# Fitting a minibinder to a basic face of the ribonuclease P protein

Arginine and lysine surround a patch of hydrophobic side chains and exposed backbone on the ribonuclease P protein component of an alphaproteobacterium. A binder must accommodate those charges, cover the nonpolar surface and replace the water that hydrogen-bonds to the backbone.

Target sequence: MGRKLETLKVRTDFLRVAGGGRRAAGRGLVVQAAPRPHQPSGAARIRVGFTASRKVGNAVVRNRAKRRLRAAAASVLPALGQPGTDYVLIARAGTADRPFAELVADLEAALRRIGGGGAPRPSGAGRASLSHEASGEAHQARH

Starting 64-residue helical binder: PDEEFDDLVDEFIEFLVDNPDIKKSIIEKMKREIYDFEKAKTDEEKEVVIEIFENYLERQKAKQ

This is the structural model for those sequences.
Amino acid sequence: MGRKLETLKVRTDFLRVAGGGRRAAGRGLVVQAAPRPHQPSGAARIRVGFTASRKVGNAVVRNRAKRRLRAAAASVLPALGQPGTDYVLIARAGTADRPFAELVADLEAALRRIGGGGAPRPSGAGRASLSHEASGEAHQARH
Amino acid sequence: PDEEFDDLVDEFIEFLVDNPDIKKSIIEKMKREIYDFEKAKTDEEKEVVIEIFENYLERQKAKQ
């Protein structure tokens, strides 16, 4: 049924996914996804990494947020993650305190938006009204 | 020093998410700093990279 999850640990892999990947945002997280480079044939494994900036809170809050995202990923990605894909889950200010079922629902919804086909979609409400996102999404579409 | 650097890299990742049109040269600069941090053998060398990374990131954020 689901894929076995590996942890994404290499810092430059996080940057590759952030700089060139698809993304979707929910209330409790942002999800980014990119194909895993140099995947040989065989089992198509999923890797997932977690980030939490200082905007999320102090070290205790950031660690709690990452633990909660890791648990949500373990619950969802084996069944809903695309084989051979690297994911980065990015904490938001409310991640540490959001009900866990809602974090799971956020991740499920974000994965469906990423896997809906076609060009990557911008995150946030009213994309046309957010000038900075518009520029970045246009560049990602160059892929 | 490793925890502090991980926090800075997390901030840069969030910055990239918020600024998807950022120049590739900025990303390449930060990749070089990550390489230098991972190659560093002493805490003093790591602290230098942390300082460089943090100052550059703050400068880029101020431009946005």

Every structure and binding effect here comes from computation, not experiment. Each round alters the incumbent, the best design so far, and only improvements carry forward.

## Round 1: E11D and I34V

E to D at position 11 shortens a helix 1 residue that contacts target S53 and salt-bridges to R54. I to V at position 34 trims a helix 2 residue resting on target R11, T12 and L15.

Against the incumbent, the pair is predicted to make a far better binder, and both carry forward. D11 keeps the salt bridge and adds a hydrogen bond to the backbone of target R54. V34 leaves target L15, which binder K31 now touches. This round cannot divide the credit.

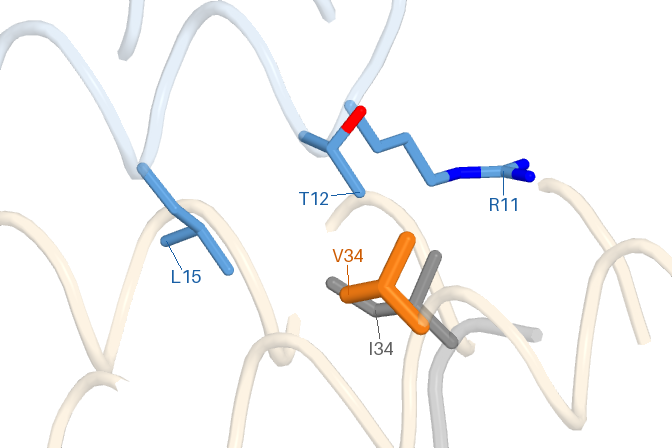
I34V beside target R11, T12 and L15, with the old side chain gray, the new one orange and target residues blue. Dashes in these pictures mark polar contacts in a single prediction; the text follows the consensus of the predictions, so the two can differ.

## Round 2: K24L and E38I

K to L at position 24 and E to I at position 38 remove two helix 2 charges. K24 grazes target G19, while E38 salt-bridges to target R11.

The modelled complex is far weaker than the incumbent's, with no reliable pose. Losing the salt bridge is a plausible but untested cause.

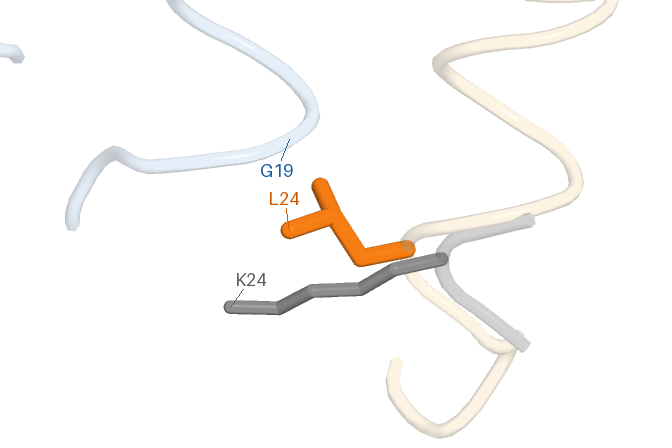
K24L near target G19.

## Round 3: D7Q

D to Q at position 7 neutralizes a residue that lies against target R54 and salt-bridges to R62.

With Q7 in place, the binder is predicted to bind more tightly and becomes the incumbent. The pose shifts, and Q7 touches both arginines while hydrogen-bonding to target R62 and the backbone of A52. The longer amide, both donor and acceptor, apparently repays the lost charge.

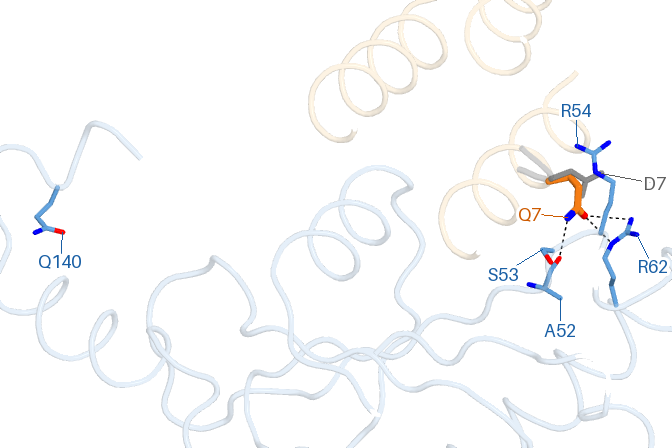
D7Q among target A52, S53, R54 and R62.

## Round 4: D6W

D to W at position 6 replaces a helix 1 salt bridge to target R11 with an aromatic ring.

Predicted affinity is greatly diminished. The pose shifts and W6 lies against that arginine, but packing seems a poor substitute for charge pairing here.

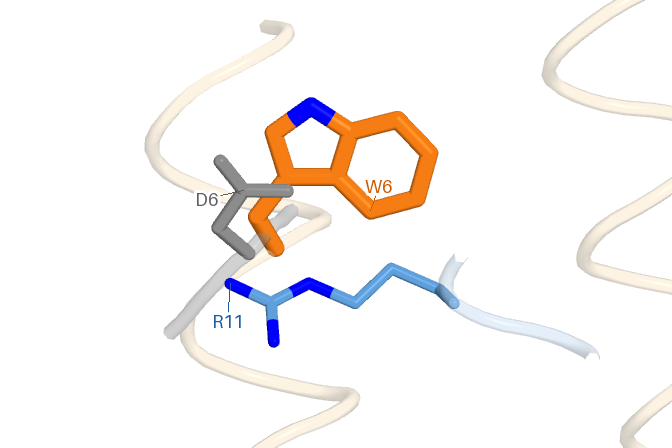
D6W beside target R11.

## Round 5: K31I

K to I at position 31 changes a helix 2 residue resting on target L15.

The variant's computed affinity rises above the incumbent's, so I31 is kept. It still touches target L15, and the shifted pose brings binder Y35 onto target T12. A nonpolar side chain probably suits leucine better than lysine does, especially on a positively charged surface.

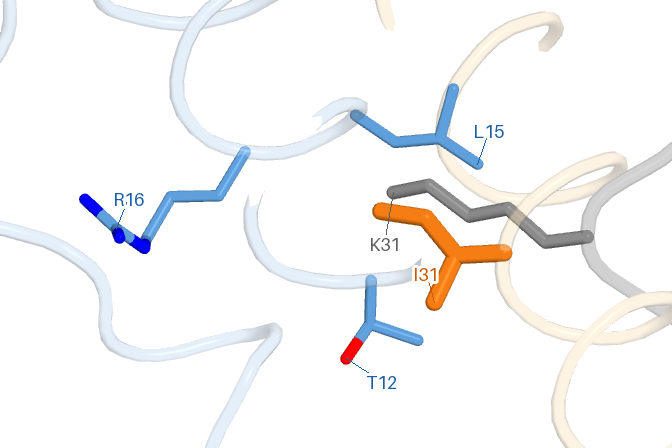
K31I near target T12, L15 and R16.

## Round 6: I13V and V17A

I to V at position 13 and V to A at position 17 shrink two helix 1 residues. I13 touches target F14, L15 and I90, and V17 touches target V30 and I90.

The pair is predicted to leave binding about unchanged, so the incumbent stays. V13 trades target L15 for A18 and T51, while the backbone of A17 hydrogen-bonds to target R23. These gains may offset the lost packing.

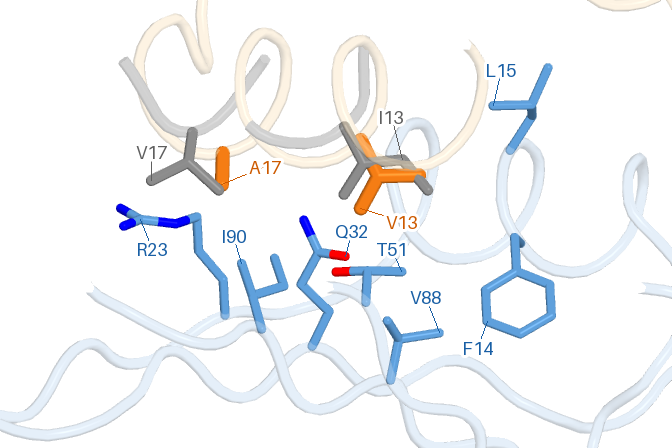
I13V and V17A near target F14, L15, R23, T51 and I90.

## Round 7: D11E

D to E at position 11 restores the original residue. D11 touches target S53 and holds R54 by both a salt bridge and a backbone hydrogen bond.

The modelled complex binds far less tightly. E11 keeps only the salt bridge, and binder Q7 loses its bond to the backbone of target A52. With charge unchanged, aspartate's shorter reach appears to be what fits this loop.

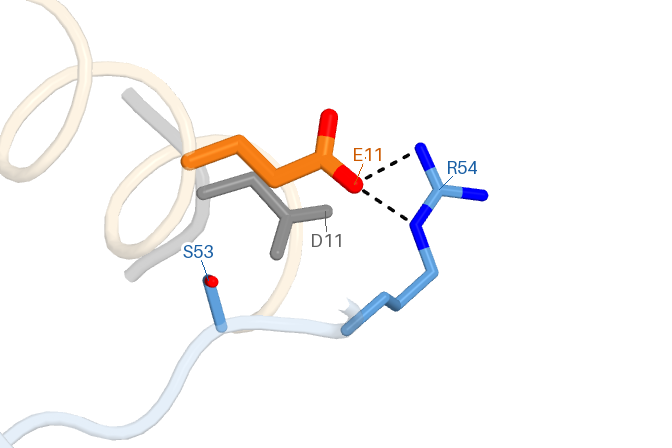
D11E beside target S53 and R54.

## Round 8: D10A and K24Q

D to A at position 10 accompanies K to Q at position 24. D10 packs against target T51 and A52, hydrogen-bonds to the A52 backbone and salt-bridges to K66. Binder K24 has no persistent contact.

With both in place, predicted binding is much looser. The pose shifts, A10 only brushes the target, and Q24 grazes target G19. Losing the carboxylate is the likelier cause, though it is not isolated.

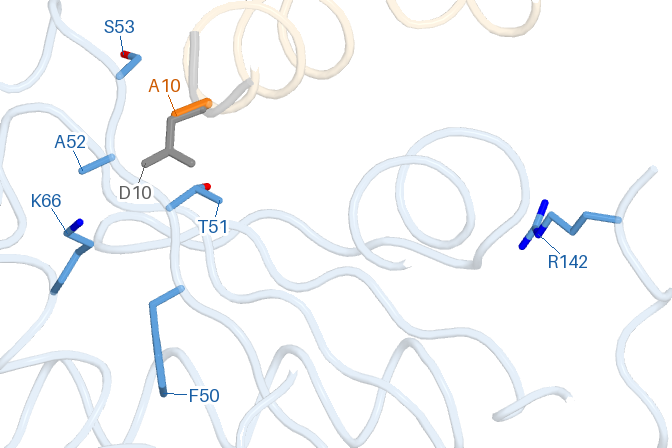
D10A near target T51, A52, S53 and K66.

## Round 9: L16D and E38Y

L to D at position 16 changes a residue skimming target A18 and R23. E to Y at position 38 removes a partner of target R11.

Predicted affinity is sharply reduced, and no dependable pose emerges. The lost salt bridge could be responsible, as could an aspartate disturbing the binder's own packing.

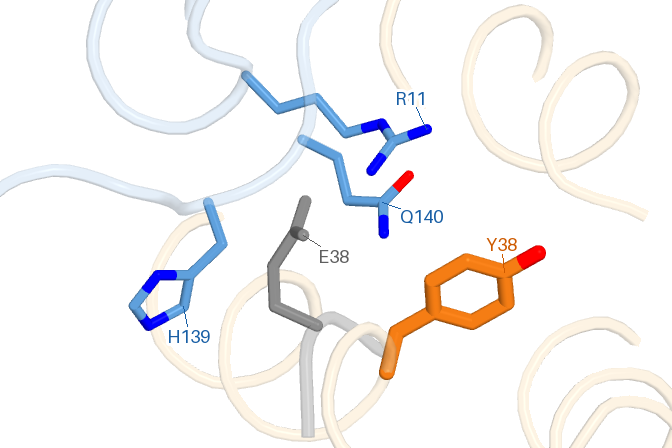
E38Y near target R11, with the variant laid onto the earlier design's pose.

## Round 10: L16S and V34W

L to S at position 16 comes with V to W at position 34. L16 lightly touches target A18 and R23, and V34 rests on target R11 and T12.

Computed affinity sinks far below the incumbent's. S16 only grazes target R23. W34 keeps valine's partners, but binder D2 and D6 lose their salt bridges to target R11, and binder D10 loses target K66. The bulky ring may disturb the fit, although S16 could contribute.

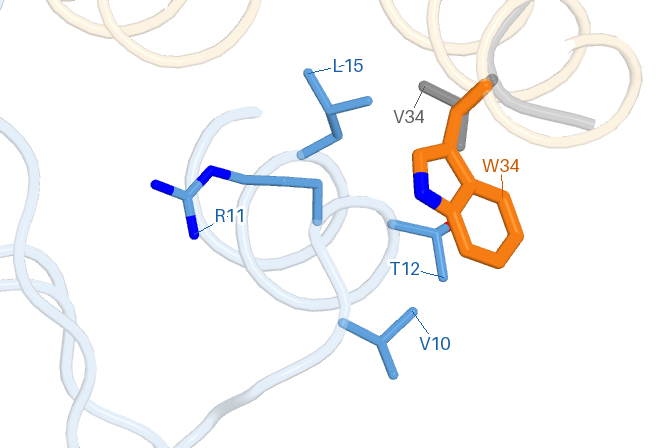
V34W near target R11, T12 and L15.

## Round 11: L8Y and F12L

L to Y at position 8 and F to L at position 12 alter helix 1. L8 brushes target R54, and F12 packs against target L15.

Together they are predicted to make a much poorer binder. Both keep their partners, though binder I13 loses target L15. The contacts do little to explain so large a drop.

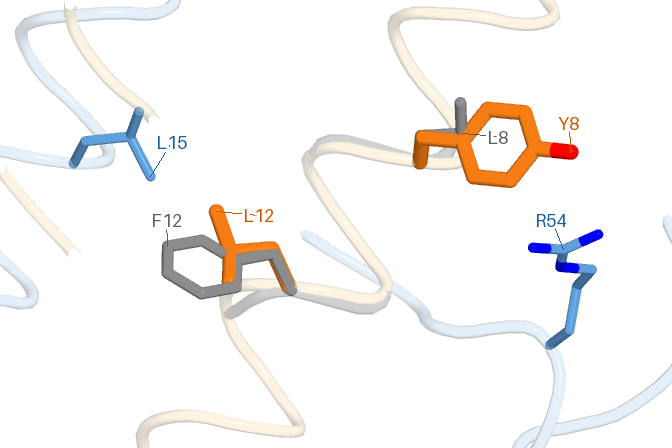
L8Y and F12L near target R54 and L15.

## Round 12: Q7D

Q to D at position 7 restores the starting charge. Q7 touches target R54 and hydrogen-bonds to R62 and the A52 backbone.

The modelled complex is much weaker. D7 regains the salt bridge to target R62 but lacks the backbone bond, again suggesting that hydrogen-bond geometry outweighs charge here.

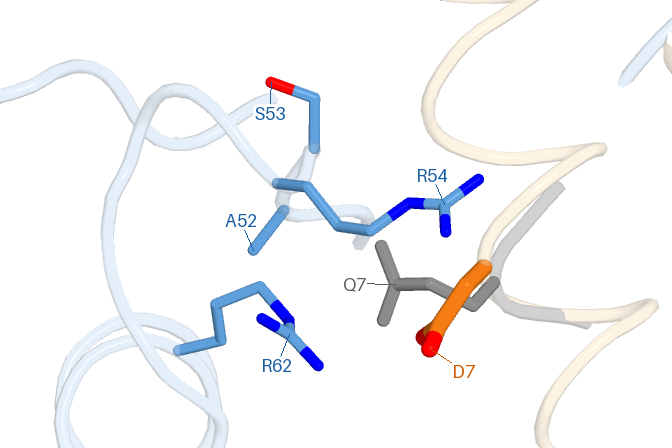
Q7D among target A52, S53, R54 and R62.

## Round 13: I13Y and E28D

I to Y at position 13 enlarges the residue on target F14, L15 and I90. E to D at position 28 shortens one with no lasting target contact.

With these substitutions, the binder is expected to hold far more loosely. D28 stays off the target. Y13 reaches target V88 and hydrogen-bonds to Q32, but binder D2, V17 and D18 lose target R11, V30 and K55, respectively. The ring may be too large to seat without displacing its neighbours.

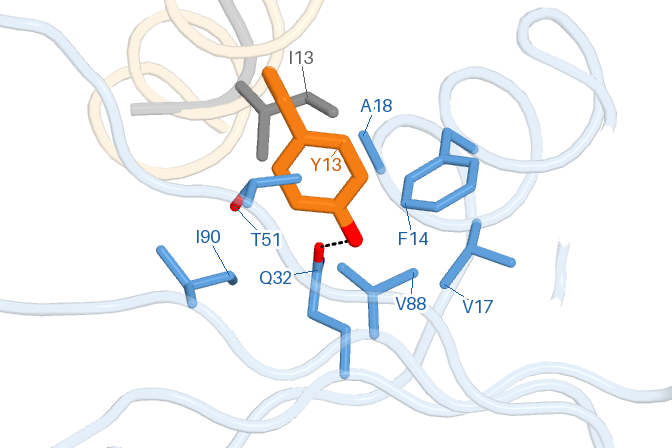
I13Y among target F14, A18, Q32, T51, V88 and I90.

## Round 14: F5Y and E14H

F to Y at position 5 adds a hydroxyl to a ring on target R11. E to H at position 14 changes a residue touching target S53.

Predicted affinity is greatly diminished. Y5 keeps its contact, and H14 hydrogen-bonds to target T51 and S53 and packs more widely, while binder I13 loses target L15. Giving up an acid on this basic face may matter, but neither substitution is isolated.

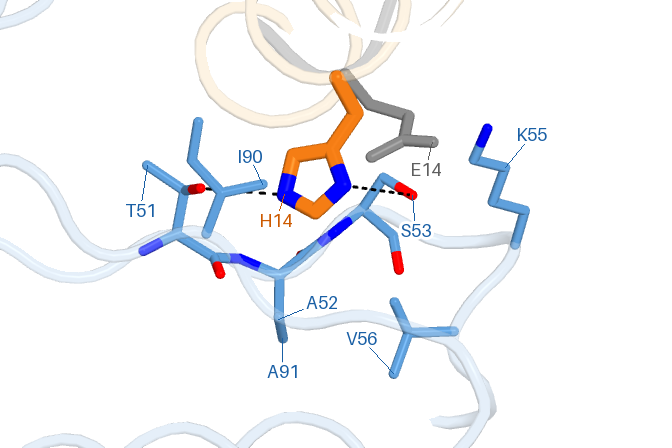
E14H among target T51, A52, S53, I90 and A91.

## Round 15: I27V

I to V at position 27 trims a helix 2 residue that grazes target L15 and G19.

Computed affinity falls far below the incumbent's. V27 makes the same light contacts, so the interface offers no clear explanation. Isoleucine may support the binder's own packing.

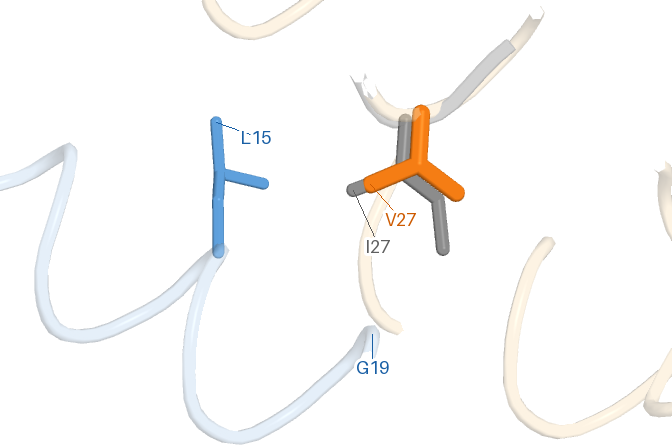
I27V near target L15 and G19.

## Round 16: I27V and E38K

I to V at position 27, near target L15 and G19, is now joined by E to K at position 38, reversing the charge facing target R11.

The pair is predicted to make a far poorer binder. Neither residue holds a steady contact, and binder D2 and D10 lose their salt bridges. Repulsion from target R11 is plausible, but V27 alone already causes a large predicted loss.

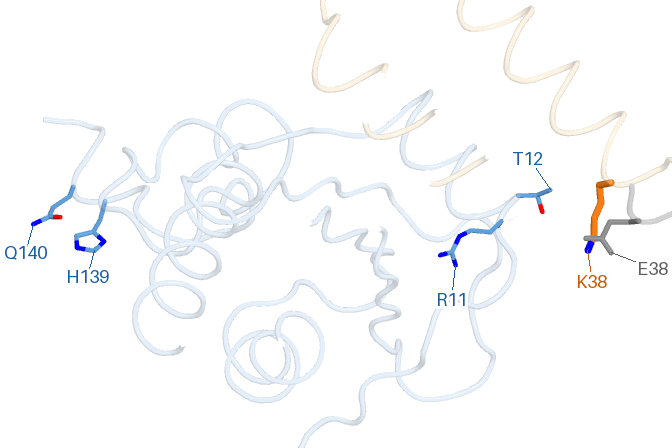
E38K near target R11 and T12.

## Round 17: V34I

V to I at position 34 returns the original residue to the spot on target R11 and T12.

The modelled complex binds far less tightly. I34 moves onto target L15, which binder I13 and I31 both lose, and binder D2 loses target R11. Even one extra carbon seems to crowd this site, consistent with the tryptophan variant.

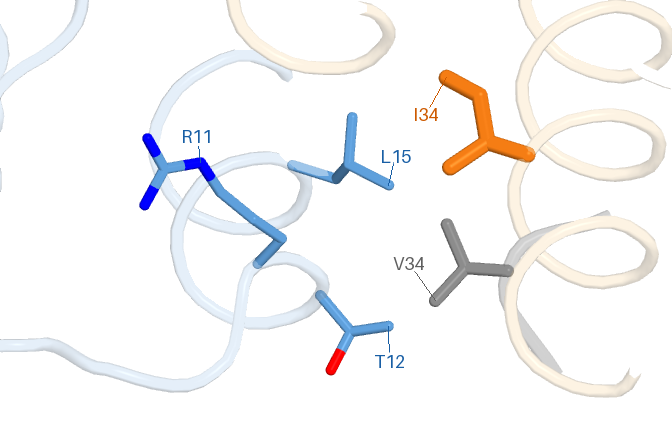
V34I near target R11, T12 and L15.

## Round 18: E28G

E to G at position 28 removes a helix 2 side chain with no persistent target contact.

With G28, predicted binding is about as before, and the incumbent stays. Glycine also makes no steady contact, which fits a position outside the interface.

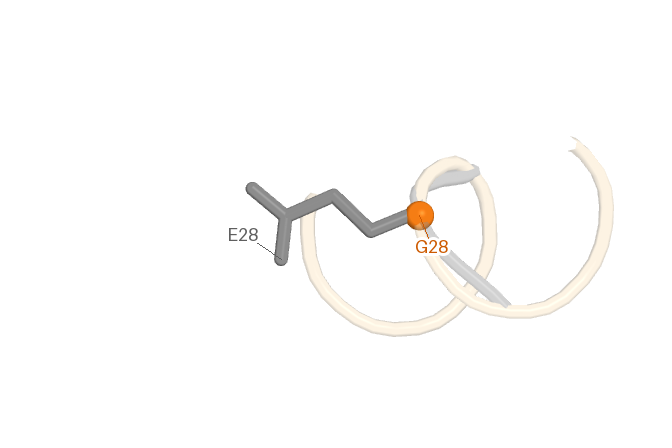
E28G with the old binder laid onto the new pose and no target residue close enough to draw.

## Round 19: F37Q

F to Q at position 37 replaces a helix 2 ring lying against target R11.

Predicted affinity is much reduced. Q37 hardly reaches that arginine, and binder D2 loses its salt bridge to it. The ring probably holds the flexible side chain in place for the surrounding acids.

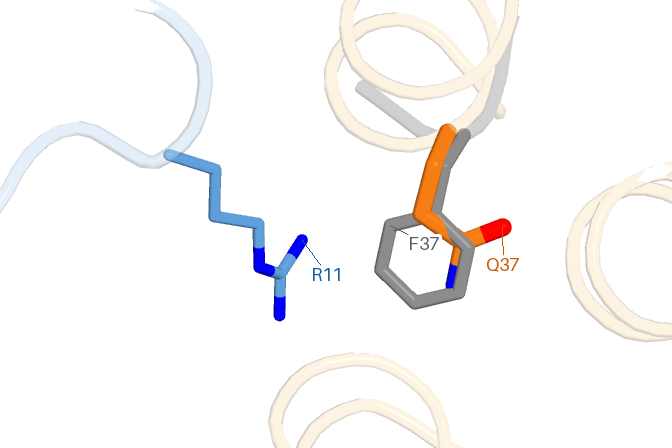
F37Q beside target R11.

## What this target asks of a binder

The best design carries D7Q, E11D, K31I and I34V, and is predicted to bind far better than the starting one.

Final sequence: PDEEFDQLVDDFIEFLVDNPDIKKSIIEKMIREVYDFEKAKTDEEKEVVIEIFENYLERQKAKQ

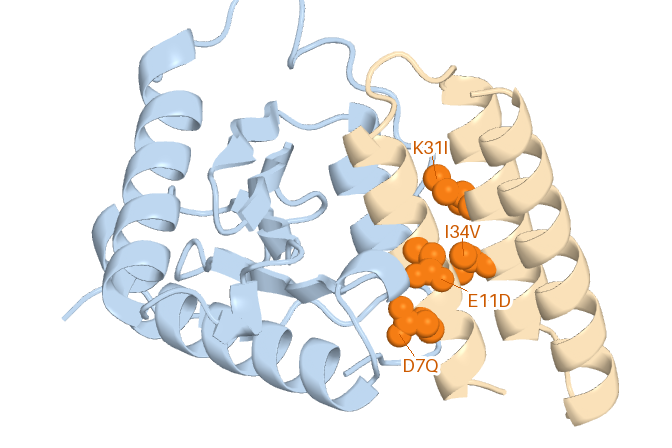
The final complex, with the target pale blue, the binder pale orange and side chains that differ from the start as orange spheres.

Around target R11, the predictions favor acids and aromatic rings together: binder D2, D6 and E38 supply charge, while F5 and F37 supply packing. Of these, only D6 and F37 are tested alone.

Along target A52 to R54, they favor polar side chains of the right length to bond with the backbone, namely binder Q7, D11 and probably D10. Binder D10 and D18 also pair with target K66 and K55.

On the patch around target L15, they favor closely fitted nonpolar residues: binder F12, I13 and I31, with I27 at the edge and a small valine at position 34. Binder positions 13 and 17 tolerate shrinking together, and position 28 tolerates glycine.

The predictions discourage added bulk at binder position 34 and probably 13, trimming I27, and stripping away the partners of target R11. Neither an extra salt bridge nor a wider set of contacts ensures better predicted binding.